# Designing an antibody Fv against a putative transcriptional regulator

The starting design is an antibody Fv set against a mostly helical surface of a putative transcriptional regulator. Residues are numbered sequentially along each chain, without an antibody numbering scheme.

Target: MKKRASDSTGLGVLMVDVKQAAAMCNIGVSTVWKLVKNGKFPKPIAFTPKCVRWKRSDIVEWVKTLSTNDTSAA

Starting design: VH: EVQLQQSGPELVQPGASVKISCKTSGYNFNRGIIHWVKQSHGKSLEWIGGILIVLDEPSYKQSFKDKATLTVDKSSSTAYMELNSLTSEDSAVYYCATINGRYWGQGTLVTVSA VL: DILLTQSPAILSVSPGERVSFSCRASQSVSWILHWFQQRINGSPRLLIEYATLLNSGIPSRFSGSGSGTDFTLTINSVESEDIADYYCQQTYSSTPTFGSGTKLEIK

Here is the predicted structure of the unmutated complex.
Amino acid sequence: MKKRASDSTGLGVLMVDVKQAAAMCNIGVSTVWKLVKNGKFPKPIAFTPKCVRWKRSDIVEWVKTLSTNDTSAA
Amino acid sequence: EVQLQQSGPELVQPGASVKISCKTSGYNFNRGIIHWVKQSHGKSLEWIGGILIVLDEPSYKQSFKDKATLTVDKSSSTAYMELNSLTSEDSAVYYCATINGRYWGQGTLVTVSA
Amino acid sequence: DILLTQSPAILSVSPGERVSFSCRASQSVSWILHWFQQRINGSPRLLIEYATLLNSGIPSRFSGSGSGTDFTLTINSVESEDIADYYCQQTYSSTPTFGSGTKLEIK
């Protein structure tokens, strides 16, 4: 399963696989799957049962929520 | 505002243990990750380990597996690092930080007297 | 462990000059590299996340570029408050590592 053709350049709208998602979050791959199972991780997009991806931007935004609330002044 | 407030400086003897606290506020501690970083005088930063709080799942740099123990108290939003069997090589400033170092504690100076 | 080599160890520039900091990784870290500023007696401060993303609250004179093994932090017009040590960090591998640092001095 490949990213869309427009994303083949490796630029900012990339989809990431589980290894890349885990690295972005500084956790292990098995930990990503634990979080997904528990509903505590961004929902992946399953192109096939063996081709599961996330939008890079969704992971970036999720990582931000681990150290701030978007409304941290509340 | 997000704040990570660390416990004060420690002066200890070789062979002793120290437990450094990192009290957090201003964000959802239980969803987060706390990392611990060592900085010896005049040297770069060295990652010790981190703990994914929602799963209570620590990970360690191999060289620190027998030196450091990472724990959390979710009710007080506080992370802890215990360093055991201290030697002079453990004298450093120790930081806690959130994921990707977005926020850092002020550092805790540990001095192991010879 | 992935070694991050920062060069030069010291940059000495005048106010208003453009300065670039280099960070080279011993193997590819993709784009999962971050930049920090540390003023004397201060804690590190995140400037750039994931090679190019400017952290909230960081002045726009800071920018980051690169991927793979070669990364650059740039200050477009240096100000006196920028006197500090600068570090890169990779979190691509299971063992995050920091570079050796570059000290920025103002003439």

Heavy-chain CDR-H1 and CDR-H3 gather around target V63 to T68, and heavy-chain H35 hydrogen-bonds to target N26. CDR-H2 covers target L35 and K40, with heavy-chain E57 forming a salt bridge to target K34. Light-chain CDR-L1 and CDR-L2 lie over target A23, M24 and V60.

All structures and binding effects here are computed, and none has been measured. Each step mutates the parent, the best design so far, and is compared with it.

## 1. Heavy-chain Y103->L

Replacing this CDR-H3 tyrosine with leucine is predicted to be harmless. Both rest against target S67, so the ring seems dispensable. Elsewhere, heavy-chain R102 reaches target K64, while heavy-chain H35 loses its hydrogen bond to target N26. The parent stays.

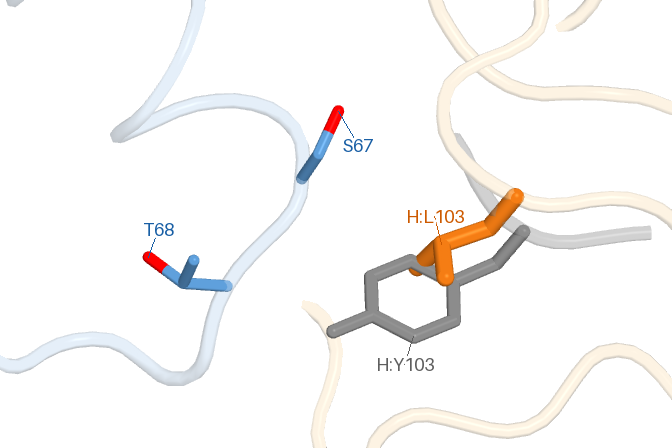
Heavy-chain Y103->L beside target S67 and T68, with the old side chain gray, the new one orange and target residues blue. Dashes in these pictures mark polar contacts in a single prediction; the discussion ignores those that don't recur across predictions.

## 2. Light-chain T91->S

Serine at this CDR-L3 position leaves computed binding about level. Like threonine, it only grazes target A23 and N26, so the missing methyl probably contributed little. The mutation is not kept.

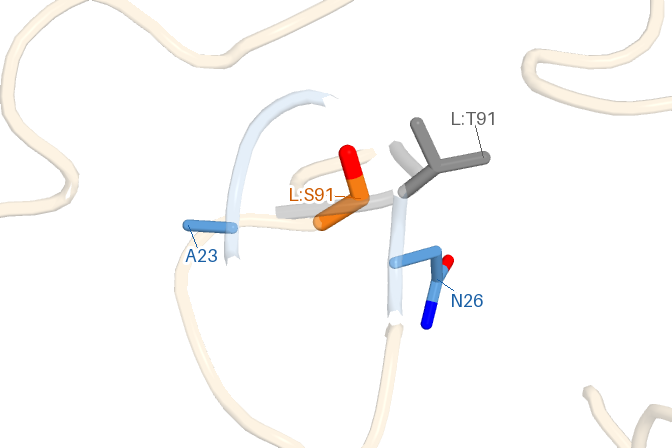
Light-chain T91->S near target A23 and N26.

## 3. Light-chain Y50->S

With serine in this CDR-L2 position, the design ranks far worse and cannot be placed reliably on the target. Tyrosine lies against target M24 and V60 and hydrogen-bonds to the M24 backbone. Serine keeps a hydroxyl but is probably too short for either job. Tyrosine stays.

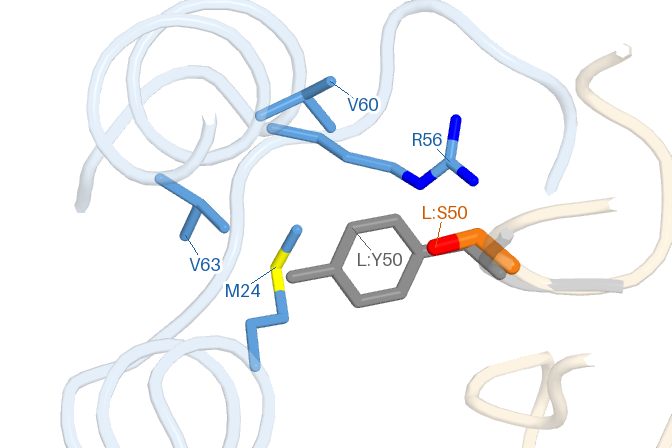
Light-chain Y50->S, overlaid on the parent's pose, with target M24, R56, V60 and V63.

## 4. Heavy-chain R31->N

Asparagine in place of this CDR-H1 arginine ranks about the same. The hydrogen bond to target T65 gives way to glancing contact with target K40 and L66, and heavy-chain V54 leaves target K40. That bond appears expendable, but the parent is unchanged.

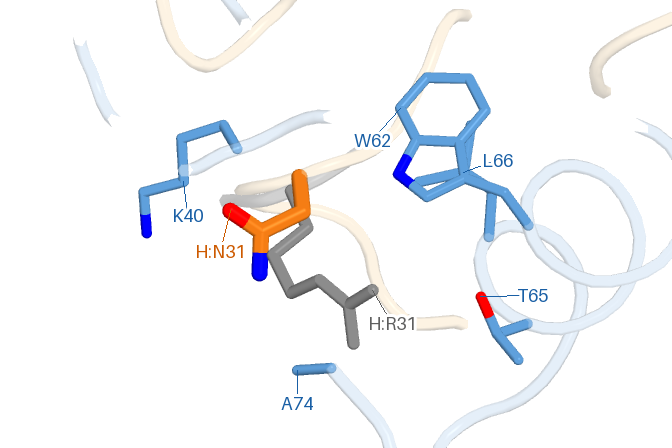
Heavy-chain R31->N among target K40, W62, T65, L66 and A74.

## 5. Heavy-chain R102->T

Computed binding goes down with threonine at this CDR-H3 position. Arginine leans on target S67, which the shorter threonine hardly reaches. That may explain the drop, despite a new hydrogen bond from heavy-chain Y27 to the target L66 backbone. The mutation is discarded.

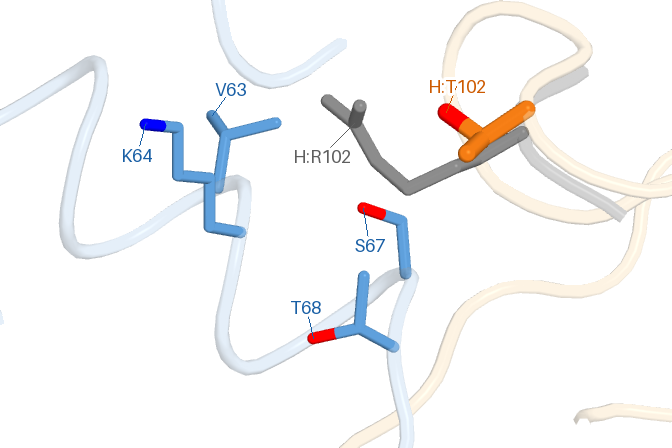
Heavy-chain R102->T near target V63, K64, S67 and T68.

## 6. Heavy-chain I33->G

Glycine here in CDR-H1 is predicted to be very harmful, and no dependable pose emerges. Isoleucine supplies a nonpolar partner for target L66. Removing its side chain probably leaves a gap and may loosen the loop. Isoleucine is retained.

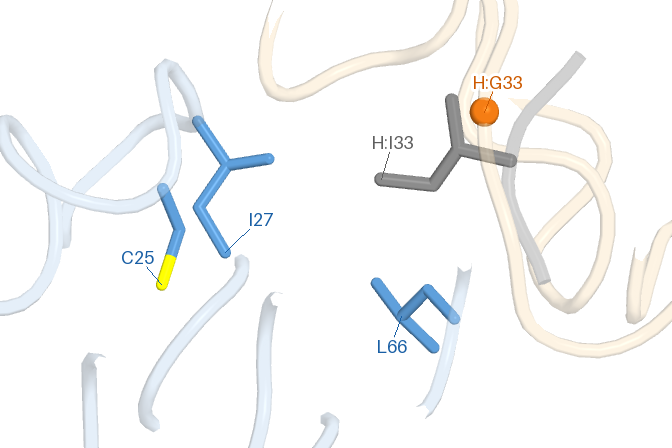
Heavy-chain I33->G with target C25, I27 and L66.

## 7. Heavy-chain R31->V

The valine variant is predicted to bind worse. It trades the hydrogen bond to target T65 for packing against target L66. Asparagine lost the same bond without penalty, so the contacts do not explain the drop, though this CDR-H1 site may prefer a polar residue. Arginine remains.

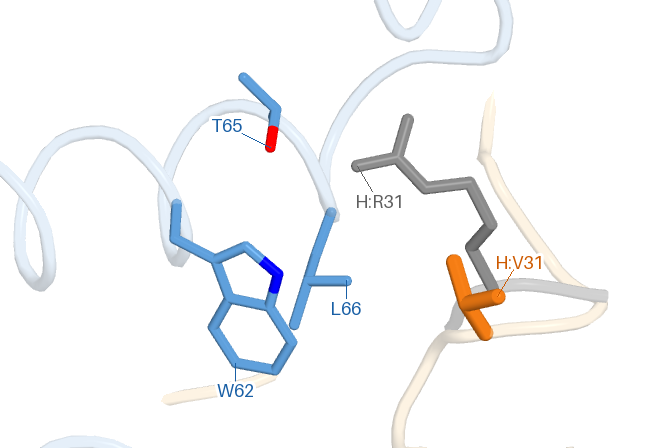
Heavy-chain R31->V beside target W62, T65 and L66.

## 8. Heavy-chain L52->N + light-chain Y50->W

Together these mutations are predicted to be harmless. Tryptophan preserves tyrosine's packing and its hydrogen bond to the target M24 backbone, and extends to target V63. A large ring bearing a hydrogen-bond donor thus seems to suit the site. In CDR-H2, asparagine only brushes target L35, where leucine packed. A gain and a loss could be cancelling, and neither mutation is kept.

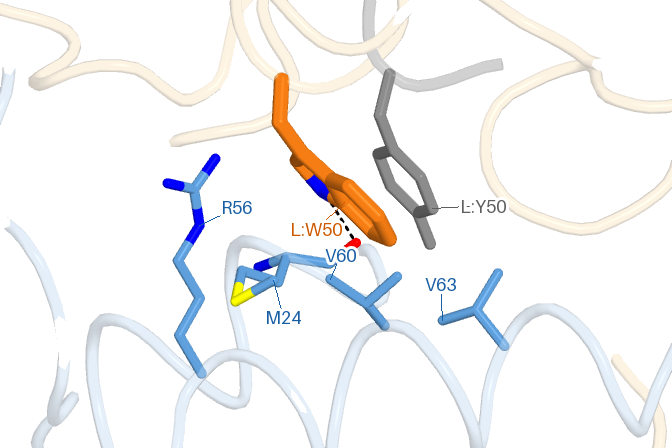
Light-chain Y50->W with target M24, R56, V60 and V63.

## 9. Light-chain P96->I

Isoleucine for this CDR-L3 proline makes no clear difference to the ranking. Both sit at the fringe of target N26, and the new packing of heavy-chain I33 against that residue brings no evident benefit. The parent stands.

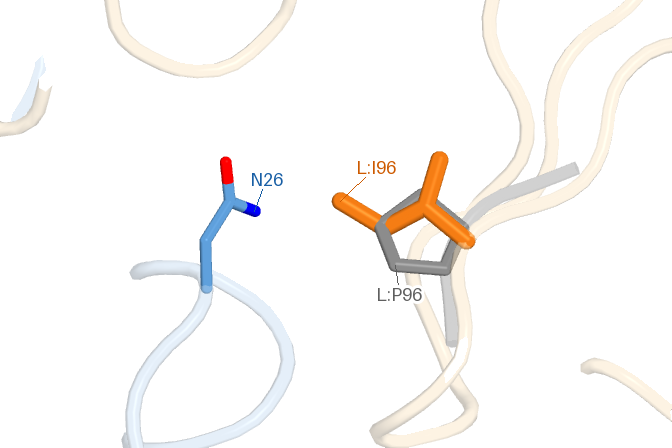
Light-chain P96->I near target N26.

## 10. Heavy-chain R102->H

With histidine at this CDR-H3 position, computed binding goes up. Where arginine simply rested on target S67, histidine also hydrogen-bonds to it and packs against target V63. A compact ring with polar nitrogens plausibly suits this mixed polar and nonpolar patch. The backbone of heavy-chain N28 also gains a hydrogen bond to target N69. This design becomes the parent.

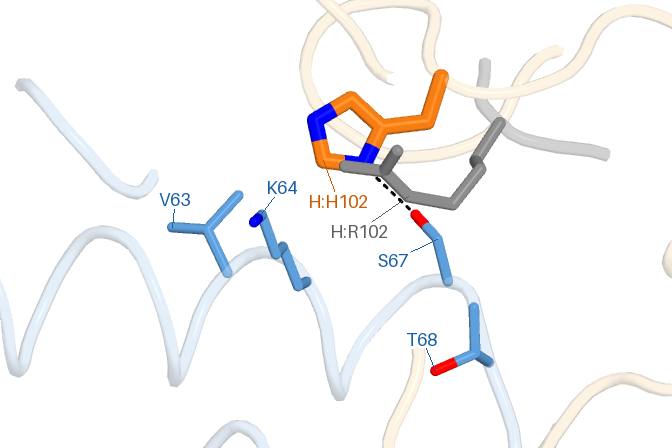
Heavy-chain R102->H with target V63, K64, S67 and T68.

## 11. Heavy-chain G32->L + light-chain P96->T

This pair ranks worse. Leucine in CDR-H1 gets no more purchase on target L66 than glycine did, and threonine in CDR-L3 loses proline's faint contact with target N26. Altered loop shape is a possible cause, but the contacts single out neither mutation. Both are dropped.

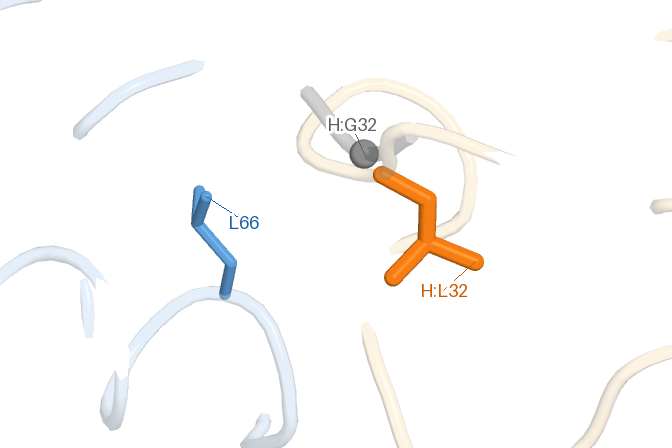
Heavy-chain G32->L near target L66.

## 12. Heavy-chain Y103->H + light-chain Y50->R

The double mutant is predicted to bind far worse, with its placement left uncertain. The replaced tyrosines packed against target S67 and against target M24 and V60, respectively. Earlier steps make light-chain arginine the likelier cause, since it puts a flexible, charged group on a nonpolar patch near target R56. Histidine is not tested alone, however. The parent stays.

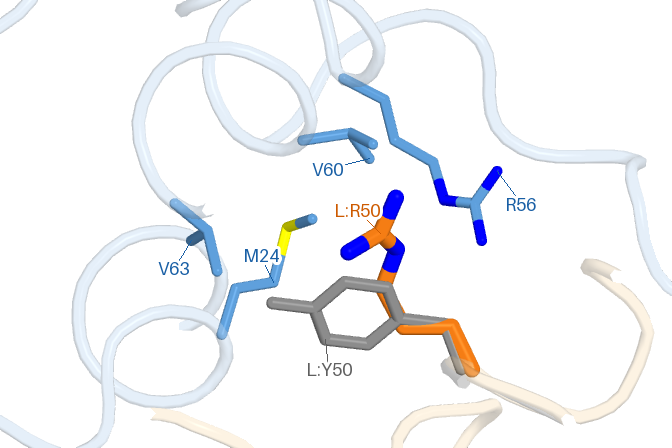
Light-chain Y50->R, overlaid on the parent's pose, with target M24, R56, V60 and V63.

## 13. Light-chain T52->M + T91->N

Computed binding holds roughly steady with these two mutations. CDR-L2 position 52 has no lasting target contact before or after. In CDR-L3, asparagine and light-chain P96 now pack against target N26, without a net reward. Neither mutation is carried forward.

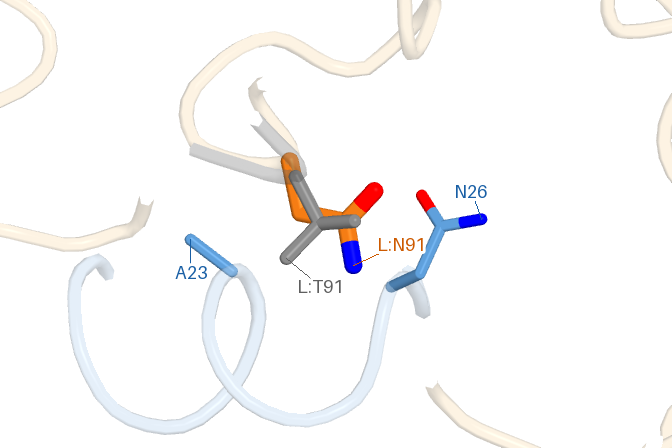
Light-chain T91->N beside target A23 and N26.

## 14. Light-chain S30->E

Glutamate at this CDR-L1 position is predicted to be helpful. Serine made no sustained contact, whereas the longer glutamate hydrogen-bonds to target Q20, whose amide is a natural donor for a carboxylate. This added reach is the likely benefit, although the heavy-chain G26 backbone also gains a hydrogen bond to target N69. The mutation joins the parent.

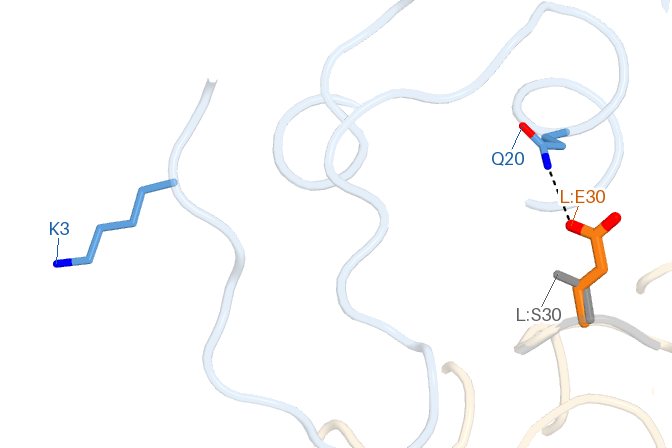
Light-chain S30->E with target K3 and Q20.

## 15. Heavy-chain H102->L + light-chain E49->I

Computed binding falls sharply for this pair. Leucine still packs against target V63 and S67 but cannot make histidine's hydrogen bond. Isoleucine, in the framework, loses glutamate's marginal contact with target V63. Heavy-chain CDR-H1 also gives up contacts with target T65, T68 and N69. The lost polar interactions may matter, but the two mutations cannot be separated. Both are rejected.

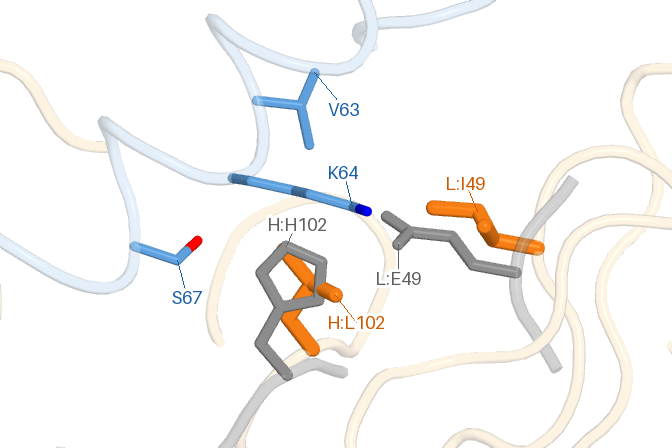
Heavy-chain H102->L + light-chain E49->I with target V63, K64 and S67.

## 16. Heavy-chain P58->K + light-chain T91->I

This combination ranks better. Isoleucine packs against target M24, whereas the parent's threonine lay against target N26. A nonpolar partner for methionine could offer what serine and asparagine did not. CDR-H2 position 58 stays off the target, yet replacing proline may affect the loop, so credit cannot be assigned. Elsewhere, light-chain Y50 gains a backbone hydrogen bond with target R56, and heavy-chain R31 loses its bond to target T65. Both mutations enter the parent.

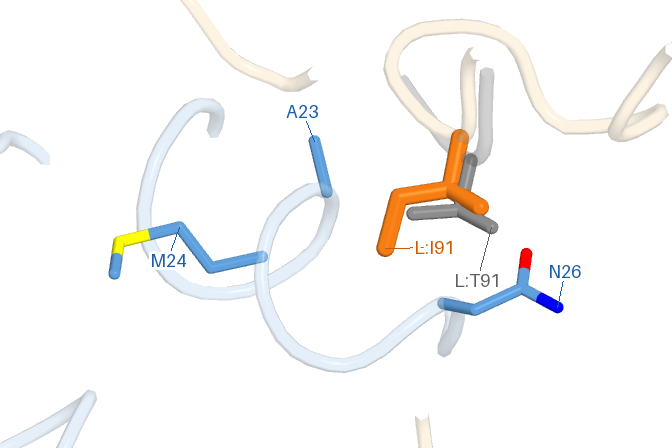
Light-chain T91->I with target A23, M24 and N26.

## 17. Heavy-chain H35->S + I99->G

Shrinking both residues is predicted to be harmful. In CDR-H1, serine lacks histidine's contact with target N26. In CDR-H3, glycine gives up isoleucine's packing against target C25, V63 and L66. Heavy-chain H102 also loses its hold on target V63 and S67, suggesting that it depends on nearby support. Either mutation could contribute, and neither is kept.

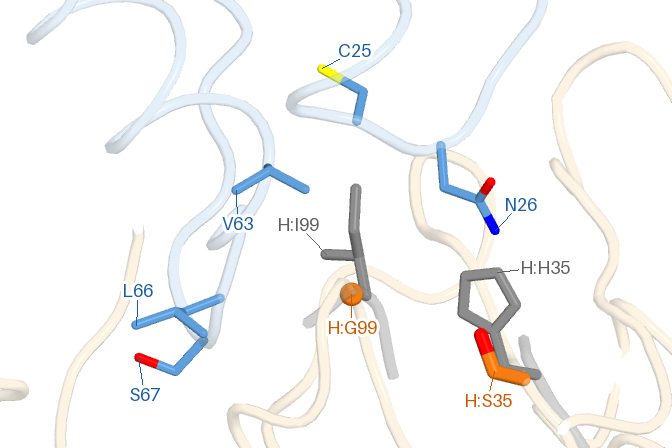
Heavy-chain H35->S + I99->G with target C25, N26, V63, L66 and S67.

## The final design

The best design comes from step 16 and carries heavy-chain P58->K + R102->H and light-chain S30->E + T91->I. It ranks far better than the start, and its interface is predicted with confidence.

Final design: VH: EVQLQQSGPELVQPGASVKISCKTSGYNFNRGIIHWVKQSHGKSLEWIGGILIVLDEKSYKQSFKDKATLTVDKSSSTAYMELNSLTSEDSAVYYCATINGHYWGQGTLVTVSA VL: DILLTQSPAILSVSPGERVSFSCRASQSVEWILHWFQQRINGSPRLLIEYATLLNSGIPSRFSGSGSGTDFTLTINSVESEDIADYYCQQIYSSTPTFGSGTKLEIK

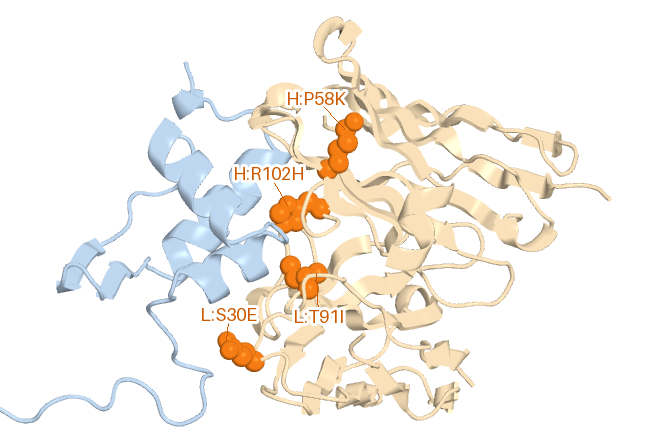
The final complex, with the target pale blue, the binder pale orange and side chains that differ from the start as orange spheres.

## What this target wants

The predictions favor a well-filled nonpolar center. Target M24 and V60 suit a large aromatic hydrogen-bond donor at light-chain 50, and target L66 suits a hydrophobic side chain at heavy-chain 33. Isoleucines at heavy-chain 99 and light-chain 91 also appear useful, though that evidence comes from paired mutations.

Around this center, the predictions favor polar groups that reach a partner: histidine at heavy-chain 102 for target S67, and glutamate at light-chain 30 for target Q20. The salt bridge from heavy-chain E57 to target K34 persists but is untested.

They disfavor serine and probably arginine at light-chain 50, glycine at heavy-chain 33, valine at heavy-chain 31, and threonine or possibly leucine at heavy-chain 102. An added contact does not by itself ensure better computed binding.